A binder for this site faces a mixed chemical problem: it must cover exposed aromatic and aliphatic side chains while accommodating the polar groups and loop backbone between them. The target was a pyridoxamine 5'-phosphate oxidase-related FMN-binding protein from Frankiaceae, or possibly one domain of it, and the binder was a 75-residue minibinder. All structures and binding effects were predicted by computation, and none was measured.

Target sequence: MSRKMYSAQEIKEFIEEFRANGGRPAGLFEGATLLLLDSGPEPDGSPHVCPLNFYPDKGRYYVFAANDGADEDPRWLGQLRANPAATIEVDGKVLQVTAVELHGGERSSIYARQAARNPQFEHFQNLTSRVIPVVALVPTKGA

Starting binder: SIHDLSPFARFVFFLLIDVLYNRGVIKAEGGKLHVVDQKKAEEMIERALEKMSEEDRELFYKNMEEYLVGYKRVR

The predicted pose of the binder on its target:
């Protein structure tokens, strides 16, 4: 049995608990800086929803295409590059956002801020030669 | 290694690190994570283990001891 299959079901259950807990991480994970990103539909029309760590700053939610340090970009990044309009669930709210990929010094500055408070992001960068993309999720309504 | 954990155990591991940091149970210093509140860290790690298979529990502890400076497994 594939470990990938077990992870998919367990992540689905996490998302269900998050939503049942008023759109916030539940139980042991209360206080995590975590959002749900709906980056667009799967080919079969079902939503693609990912729990992601974020760095909040000045009304924006920065997310990191670290993919646990893998050499490949996560699928949500490709979806946002094709269509930057997305929905996030964060802090008990559902927000429409526009994805803006950062570059150069701005990308590096935000990545460094996340790594300073959570050194696992330095670890992720050490696992790959890929420059890990940083995406600003900018609220478009109700911000 | 972190990558020896199942995908779910890795998800829990990194999410727990985020929570421990946000609650001040650990702090970042010198590029490493240091335990500030050993008793609270022990409590929260033990709760996370309830979600782990037996196969993942030993690997989870080993990775936590390597990742957190000043953390000692209670047993």
């Amino acid at each position: 049995m594939s470990r990938k299959m077990y992870s998919a079901q367990e992540i689905k259950e996490f998302i269900e608990e998050f939503r049942a807990n008023g759109g916030r991480p539940a139980g042991l994970f209360e206080g995590a800086t975590l959002l749900l990103l709906d980056s667009g539909p799967e080919p079969d029309g079902s939503p693609h929803v990912c729990p992601l760590n974020f760095y909040p700053d000045k009304g924006r939610y920065y997310v990191f295409a670290a993919n646990d340090g893998a050499d490949e970009d996560p699928r949500w990044l490709g979806q946002l590059r094709a269509n930057p309009a997305a929905t996030i669930e964060v802090d008990g709210k559902v927000l429409q956002v526009t994805a803006v990929e950062l570059h150069g010094g701005e990308r590096s500055s935000i990545y460094a801020r996340q790594a300073a408070r959570n050194p696992q992001f330095e670890h992720f960068q050490n696992l790959t030669s890929r420059v890990i993309p940083v995406v600003a999720l900018v609220p478009t309504k109700g911000a | 290694s972190i990558h020896d954990l199942s995908p779910f155990a890795r998800f829990v591991f990194f999410l727990l690190i985020d929570v421990l940091y946000n609650r001040g149970v650990i702090k970042a210093e010198g590029g490493k994570l240091h335990v500030v509140d050993q008793k609270k860290a022990e409590e929260m790690i033990e709760r996370a283990l309830e979600k782990m298979s037996e196969e993942d529990r030993e690997l989870f502890y080993k990775n936590m001891e390597e990742y957190l400076v000043g953390y000692k497994r209670v047993r």

Each design was built on, and compared with, the best so far, called the baseline. All changes were in the binder.

The first design made the change A28I in strand 1, where alanine grazed target P119. The thing to know about A28I is that it left predicted binding about the same. Isoleucine rested against target R117 to no evident benefit, and the start remained the baseline.

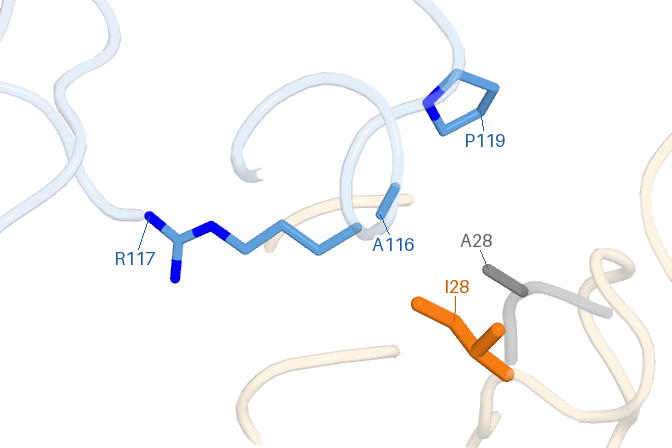
A28I near target A116, R117 and P119, with the old side chain gray, the new one orange and target residues blue. Only one of the repeated predictions is pictured each time, with dashes for its possible hydrogen bonds; a bond that most other predictions lack is treated as absent in the text.

K51M replaced a helix 2 lysine that had no lasting contact with the target. This variant was predicted to bind more strongly and became the baseline. Methionine lay against target F29, suggesting that a flexible, uncharged side chain covered the aromatic ring better than lysine could.

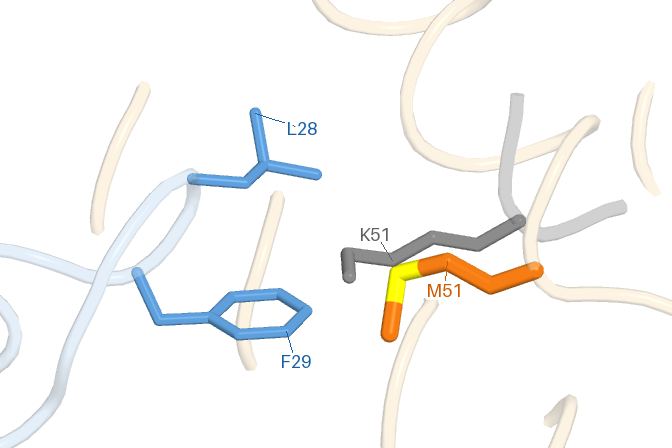
K51M beside target L28 and F29.

L16Y altered a helix 1 leucine that leaned on target L28. Its predicted affinity fell below the baseline, so leucine stayed. Tyrosine reached both L28 and F29 of the target, but contacts with target R3 and S7 were lost. The larger ring may have disturbed the seating of the helix.

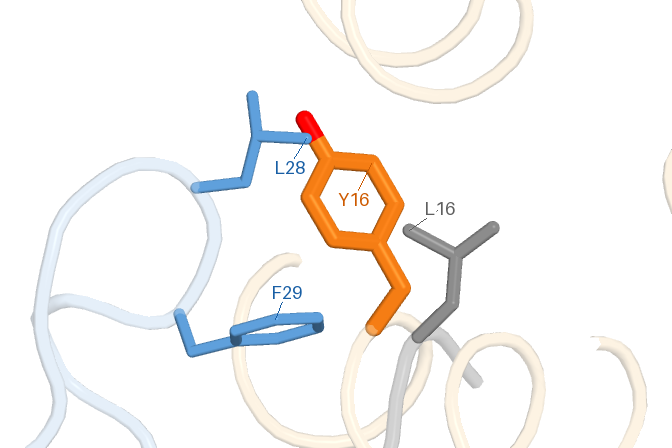
L16Y beside target L28 and F29.

I17S/A28I changed a helix 1 isoleucine touching target Q120 and the alanine now resting on target P119. The pair was expected to leave the binder about equally potent and was not kept. Serine hydrogen-bonded to Q120 and I28 still met P119, while the backbone of binder F14 lost its bond to Q120. Gains and losses may have cancelled.

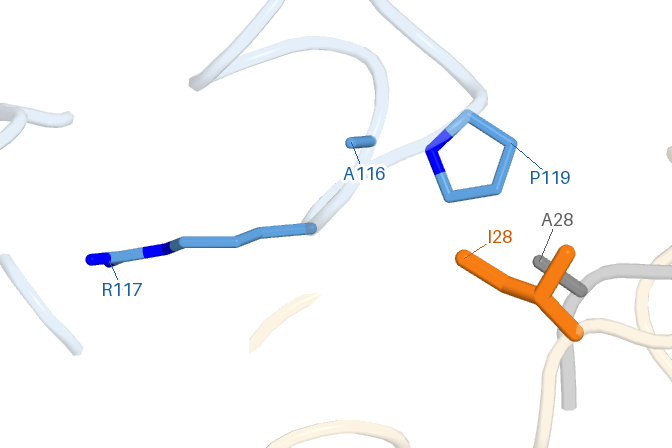
A28I near target A116, R117 and P119.

In N22H/L33R, the helix 1 asparagine had bonded to the backbone of target G31, and the strand 2 leucine had covered target P119. The point here is that the modelled interaction hardly changed in strength, and the baseline stood. Histidine packed against G31 and arginine found no stable partner, so neither original contact appeared essential.

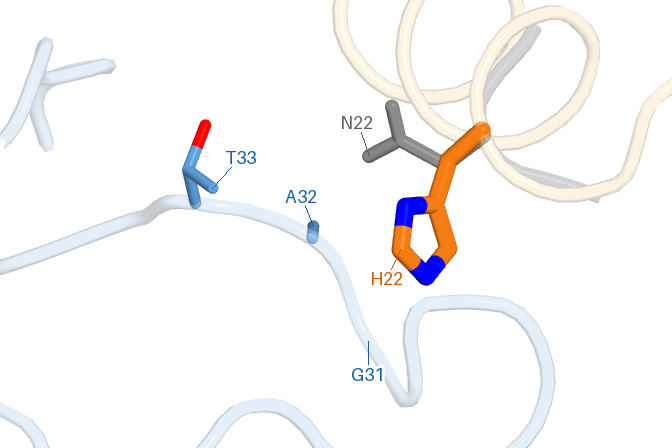
N22H beside target G31, A32 and T33.

I17A/M51I replaced residues that touched target Q120 and F29, respectively. The variant was predicted to bind about as strongly and was set aside. Alanine gave up Q120, while I51 still covered F29. Position 17 thus seemed tolerant, and position 51 seemed to accept another hydrophobic shape.

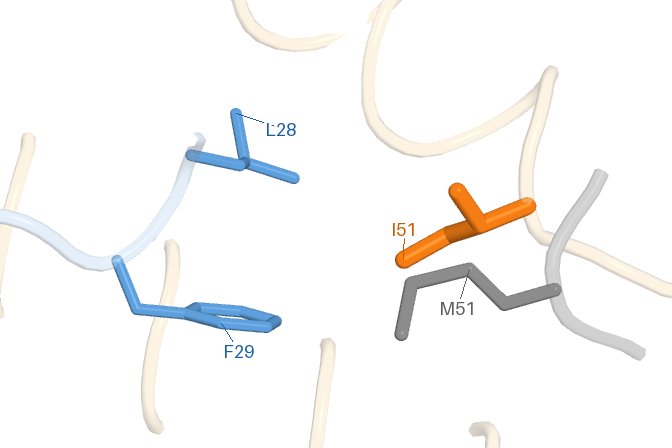
M51I beside target L28 and F29.

Y21W/M51K changed the methionine on target F29 and a helix 1 tyrosine that lay against target R117 and P119, bonding to the R117 backbone. Computed affinity diminished, and the pair was dropped. Tryptophan preserved the tyrosine's contacts, whereas lysine left F29 for a salt bridge with target E17. Given the earlier K51M result, uncovering F29 was the likelier cost.

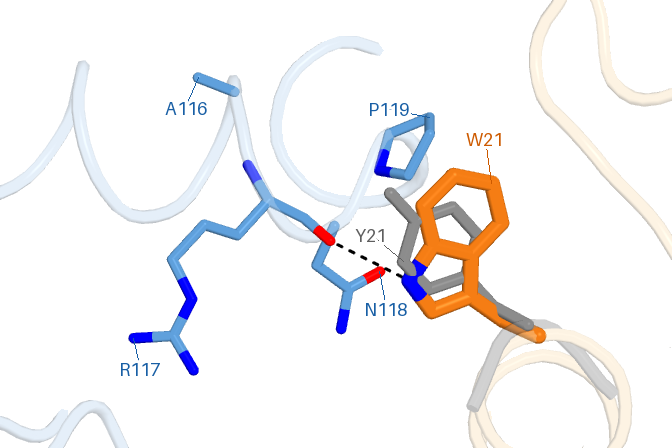
Y21W beside target A116, R117, N118 and P119.

In S6Y/V12I, the loop serine had touched target R3 and bonded to target S7, and the helix 1 valine had met target F29. These changes left the binder similarly potent in the prediction and were not adopted. Tyrosine kept R3 without the serine's hydrogen bond, and isoleucine kept F29. The extra bulk apparently added little.

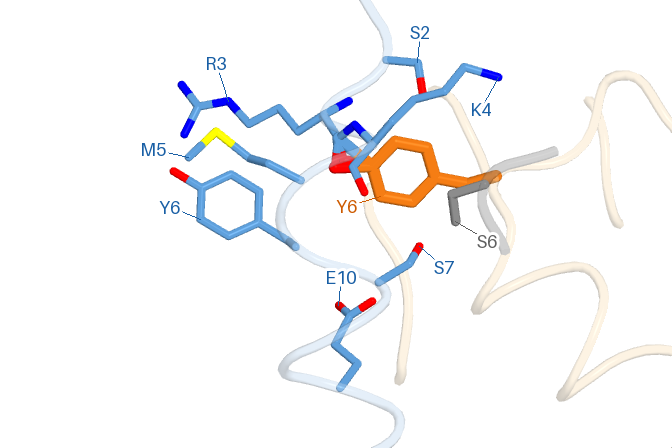
S6Y near target R3, Y6, S7 and E10.

L5Q replaced a loop leucine that only brushed target R3. What matters about L5Q is that predicted binding stayed level, so the baseline held. Glutamine made no persistent contact, consistent with a peripheral position.

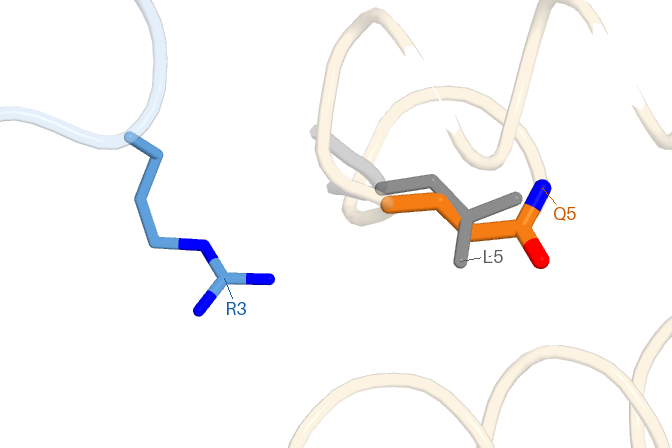
L5Q near target R3.

L59R changed a helix 3 leucine with no regular partner on the target. The variant was expected to bind about as well and was not carried forward. Arginine found no partner either. Elsewhere, binder H3 met target L127 and backbone bonds to target R3 and S7 lapsed, with little apparent net effect.

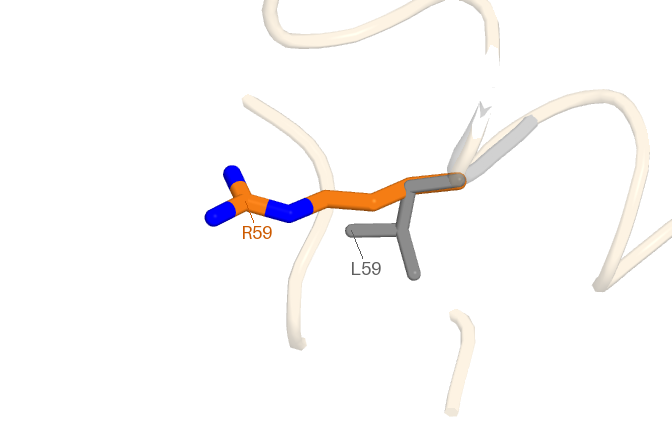
L59R, with the old binder laid onto the new pose and no target residue near enough to draw.

L15D/Y67H altered a helix 1 leucine nestled among target F14, F29, A32 and L34, and a helix 3 tyrosine against target Q120 and H123. Predicted affinity declined, and neither change was kept. Aspartate retained F29 and L34 and bonded to target N53, while histidine only skimmed H123. Burying a charge among hydrophobic groups was probably costly, although the two effects were not separated.

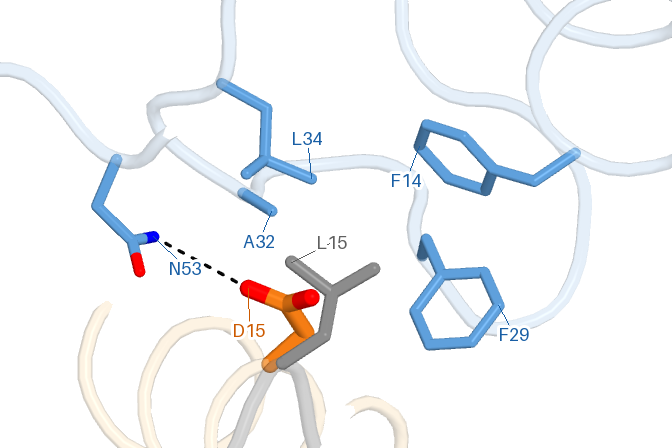
L15D among target F14, F29, A32, L34 and N53.

M52I/Y67R changed a loop methionine without a stable target contact and the same tyrosine on target Q120 and H123. The pair was predicted to render the binder far more potent and became the baseline. Isoleucine grazed target E10, and arginine lay against H123. Binder R10 gained packing against target D68, and binder D18 bonded to target N53 and packed against target N118 while losing the backbone of target T33. The benefit may have come from this wider adjustment, since the local contacts hardly explained its size.

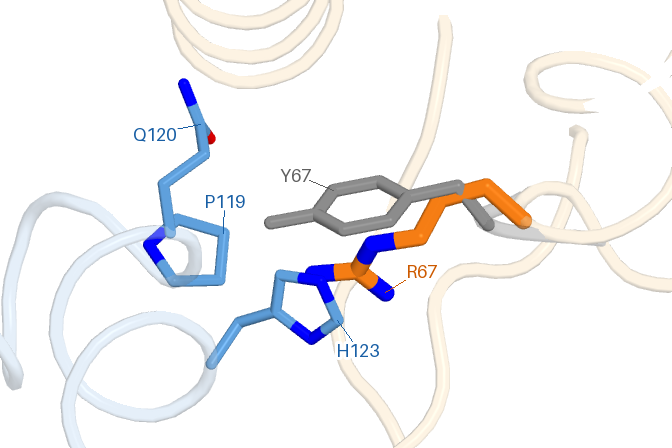
Y67R beside target P119, Q120 and H123.

I52V shortened the loop isoleucine that grazed target E10. The thing to note is that it weakened the predicted interaction, so isoleucine stayed. Valine had no lasting target contact. Position 52 therefore seemed to matter in itself, though so faint a contact did not explain why.

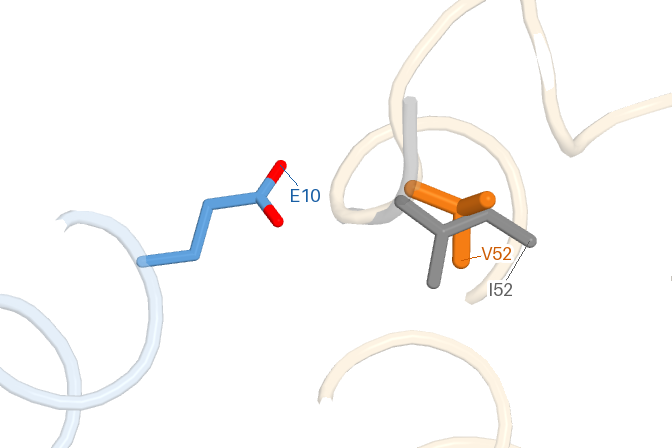
I52V near target E10.

L15K/M51Q replaced the leucine on target F29 and L34 and the methionine on F29. The variant was predicted to bind less strongly and was discarded. Lysine kept the leucine's partners and bonded to target N53, while glutamine only brushed target E10, L28 and F29. As with L15D, a hydrogen bond probably could not repay placing polar groups on a hydrophobic patch.

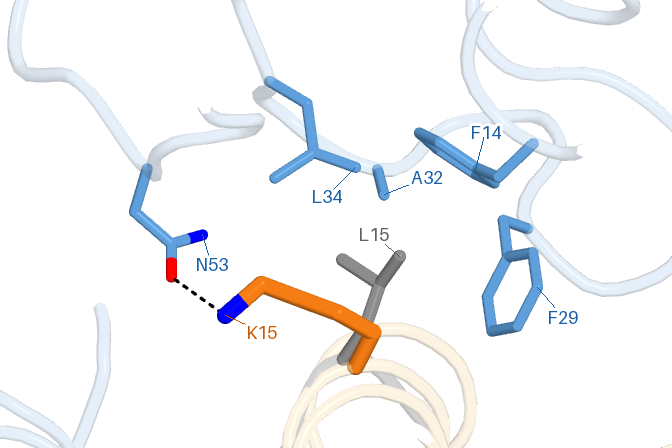
L15K among target F14, F29, A32, L34 and N53.

F8M/R23A changed both ends of helix 1. Phenylalanine had contacted target S7, E10, I11 and F14, and arginine had bonded to the backbone of target L28 and E30. Computed affinity fell sharply, and the baseline stood. Methionine kept only E10, alanine held nothing, and the binder shifted on the target. The helix may have lost an anchor at either end, or both.

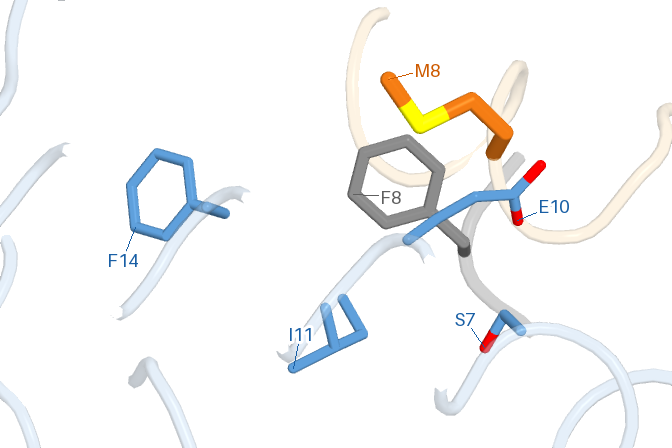
F8M beside target S7, E10, I11 and F14.

V19F/R67N replaced a helix 1 valine on target F29 and the arginine on target H123. The pair was expected to make the binder far less potent and was rejected. Phenylalanine spread across target F29, E30 and A32, asparagine lost H123, and binder D18 and R23 lost bonds to target N53 and L28, respectively. Crowding at 19, lost reach at 67, or both could have been responsible.

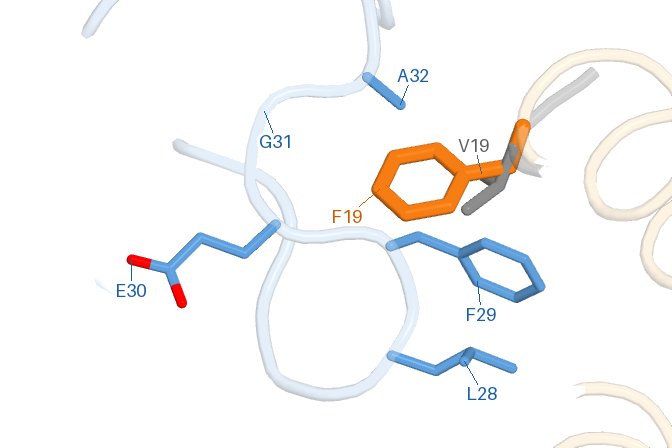
V19F beside target L28, F29, E30, G31 and A32.

In F11L/D18E, both in helix 1, phenylalanine had touched target F14, L34 and P51, and aspartate had bonded to target N53 and N118. The thing to know about this pair is that it strengthened the predicted interaction and became the baseline. Leucine kept target F14 and P51. Glutamate packed against target A32 and N118 and bonded to target N53 and to the side chain and backbone of target T33. Its extra methylene plausibly improved its reach, although neither change was tested alone.

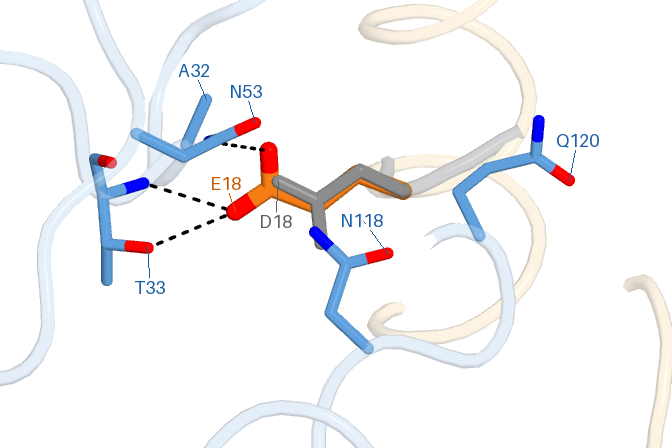
D18E among target A32, T33, N53, N118 and Q120.

That design was the best overall. It carried F11L/D18E/K51M/M52I/Y67R and ranked far above the start, with a confidently predicted interface.

Final binder: SIHDLSPFARLVFFLLIEVLYNRGVIKAEGGKLHVVDQKKAEEMIERALEMISEEDRELFYKNMEERLVGYKRVR

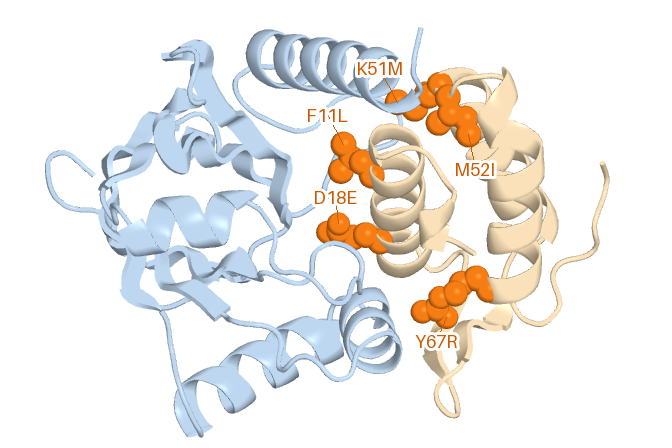
The final complex, with the target pale blue, the binder pale orange and side chains that differ from the start as orange spheres.

The predictions favored a hydrophobic binder face, with F8, L11, V12, L15 and V19 covering the patch around target F14, F29 and L34, and methionine or isoleucine at 51 extending the cover over F29. Around it, the preferred binder placed long polar side chains: E18 at target T33 and N53, R10 at target D68, R23 at the backbone of target L28 and E30, and R67 at target Q120 and H123. Isoleucine was favored over valine at 52, while binder positions 5, 6, 17, 22, 28, 33 and 59 tolerated the changes tried.

The predictions disfavored tyrosine at binder position 16 and lysine at 51. On the less certain evidence of paired changes, they also argued against charge at 15, glutamine at 51, a large ring at 19, histidine or asparagine at 67, and giving up F8 and R23 together.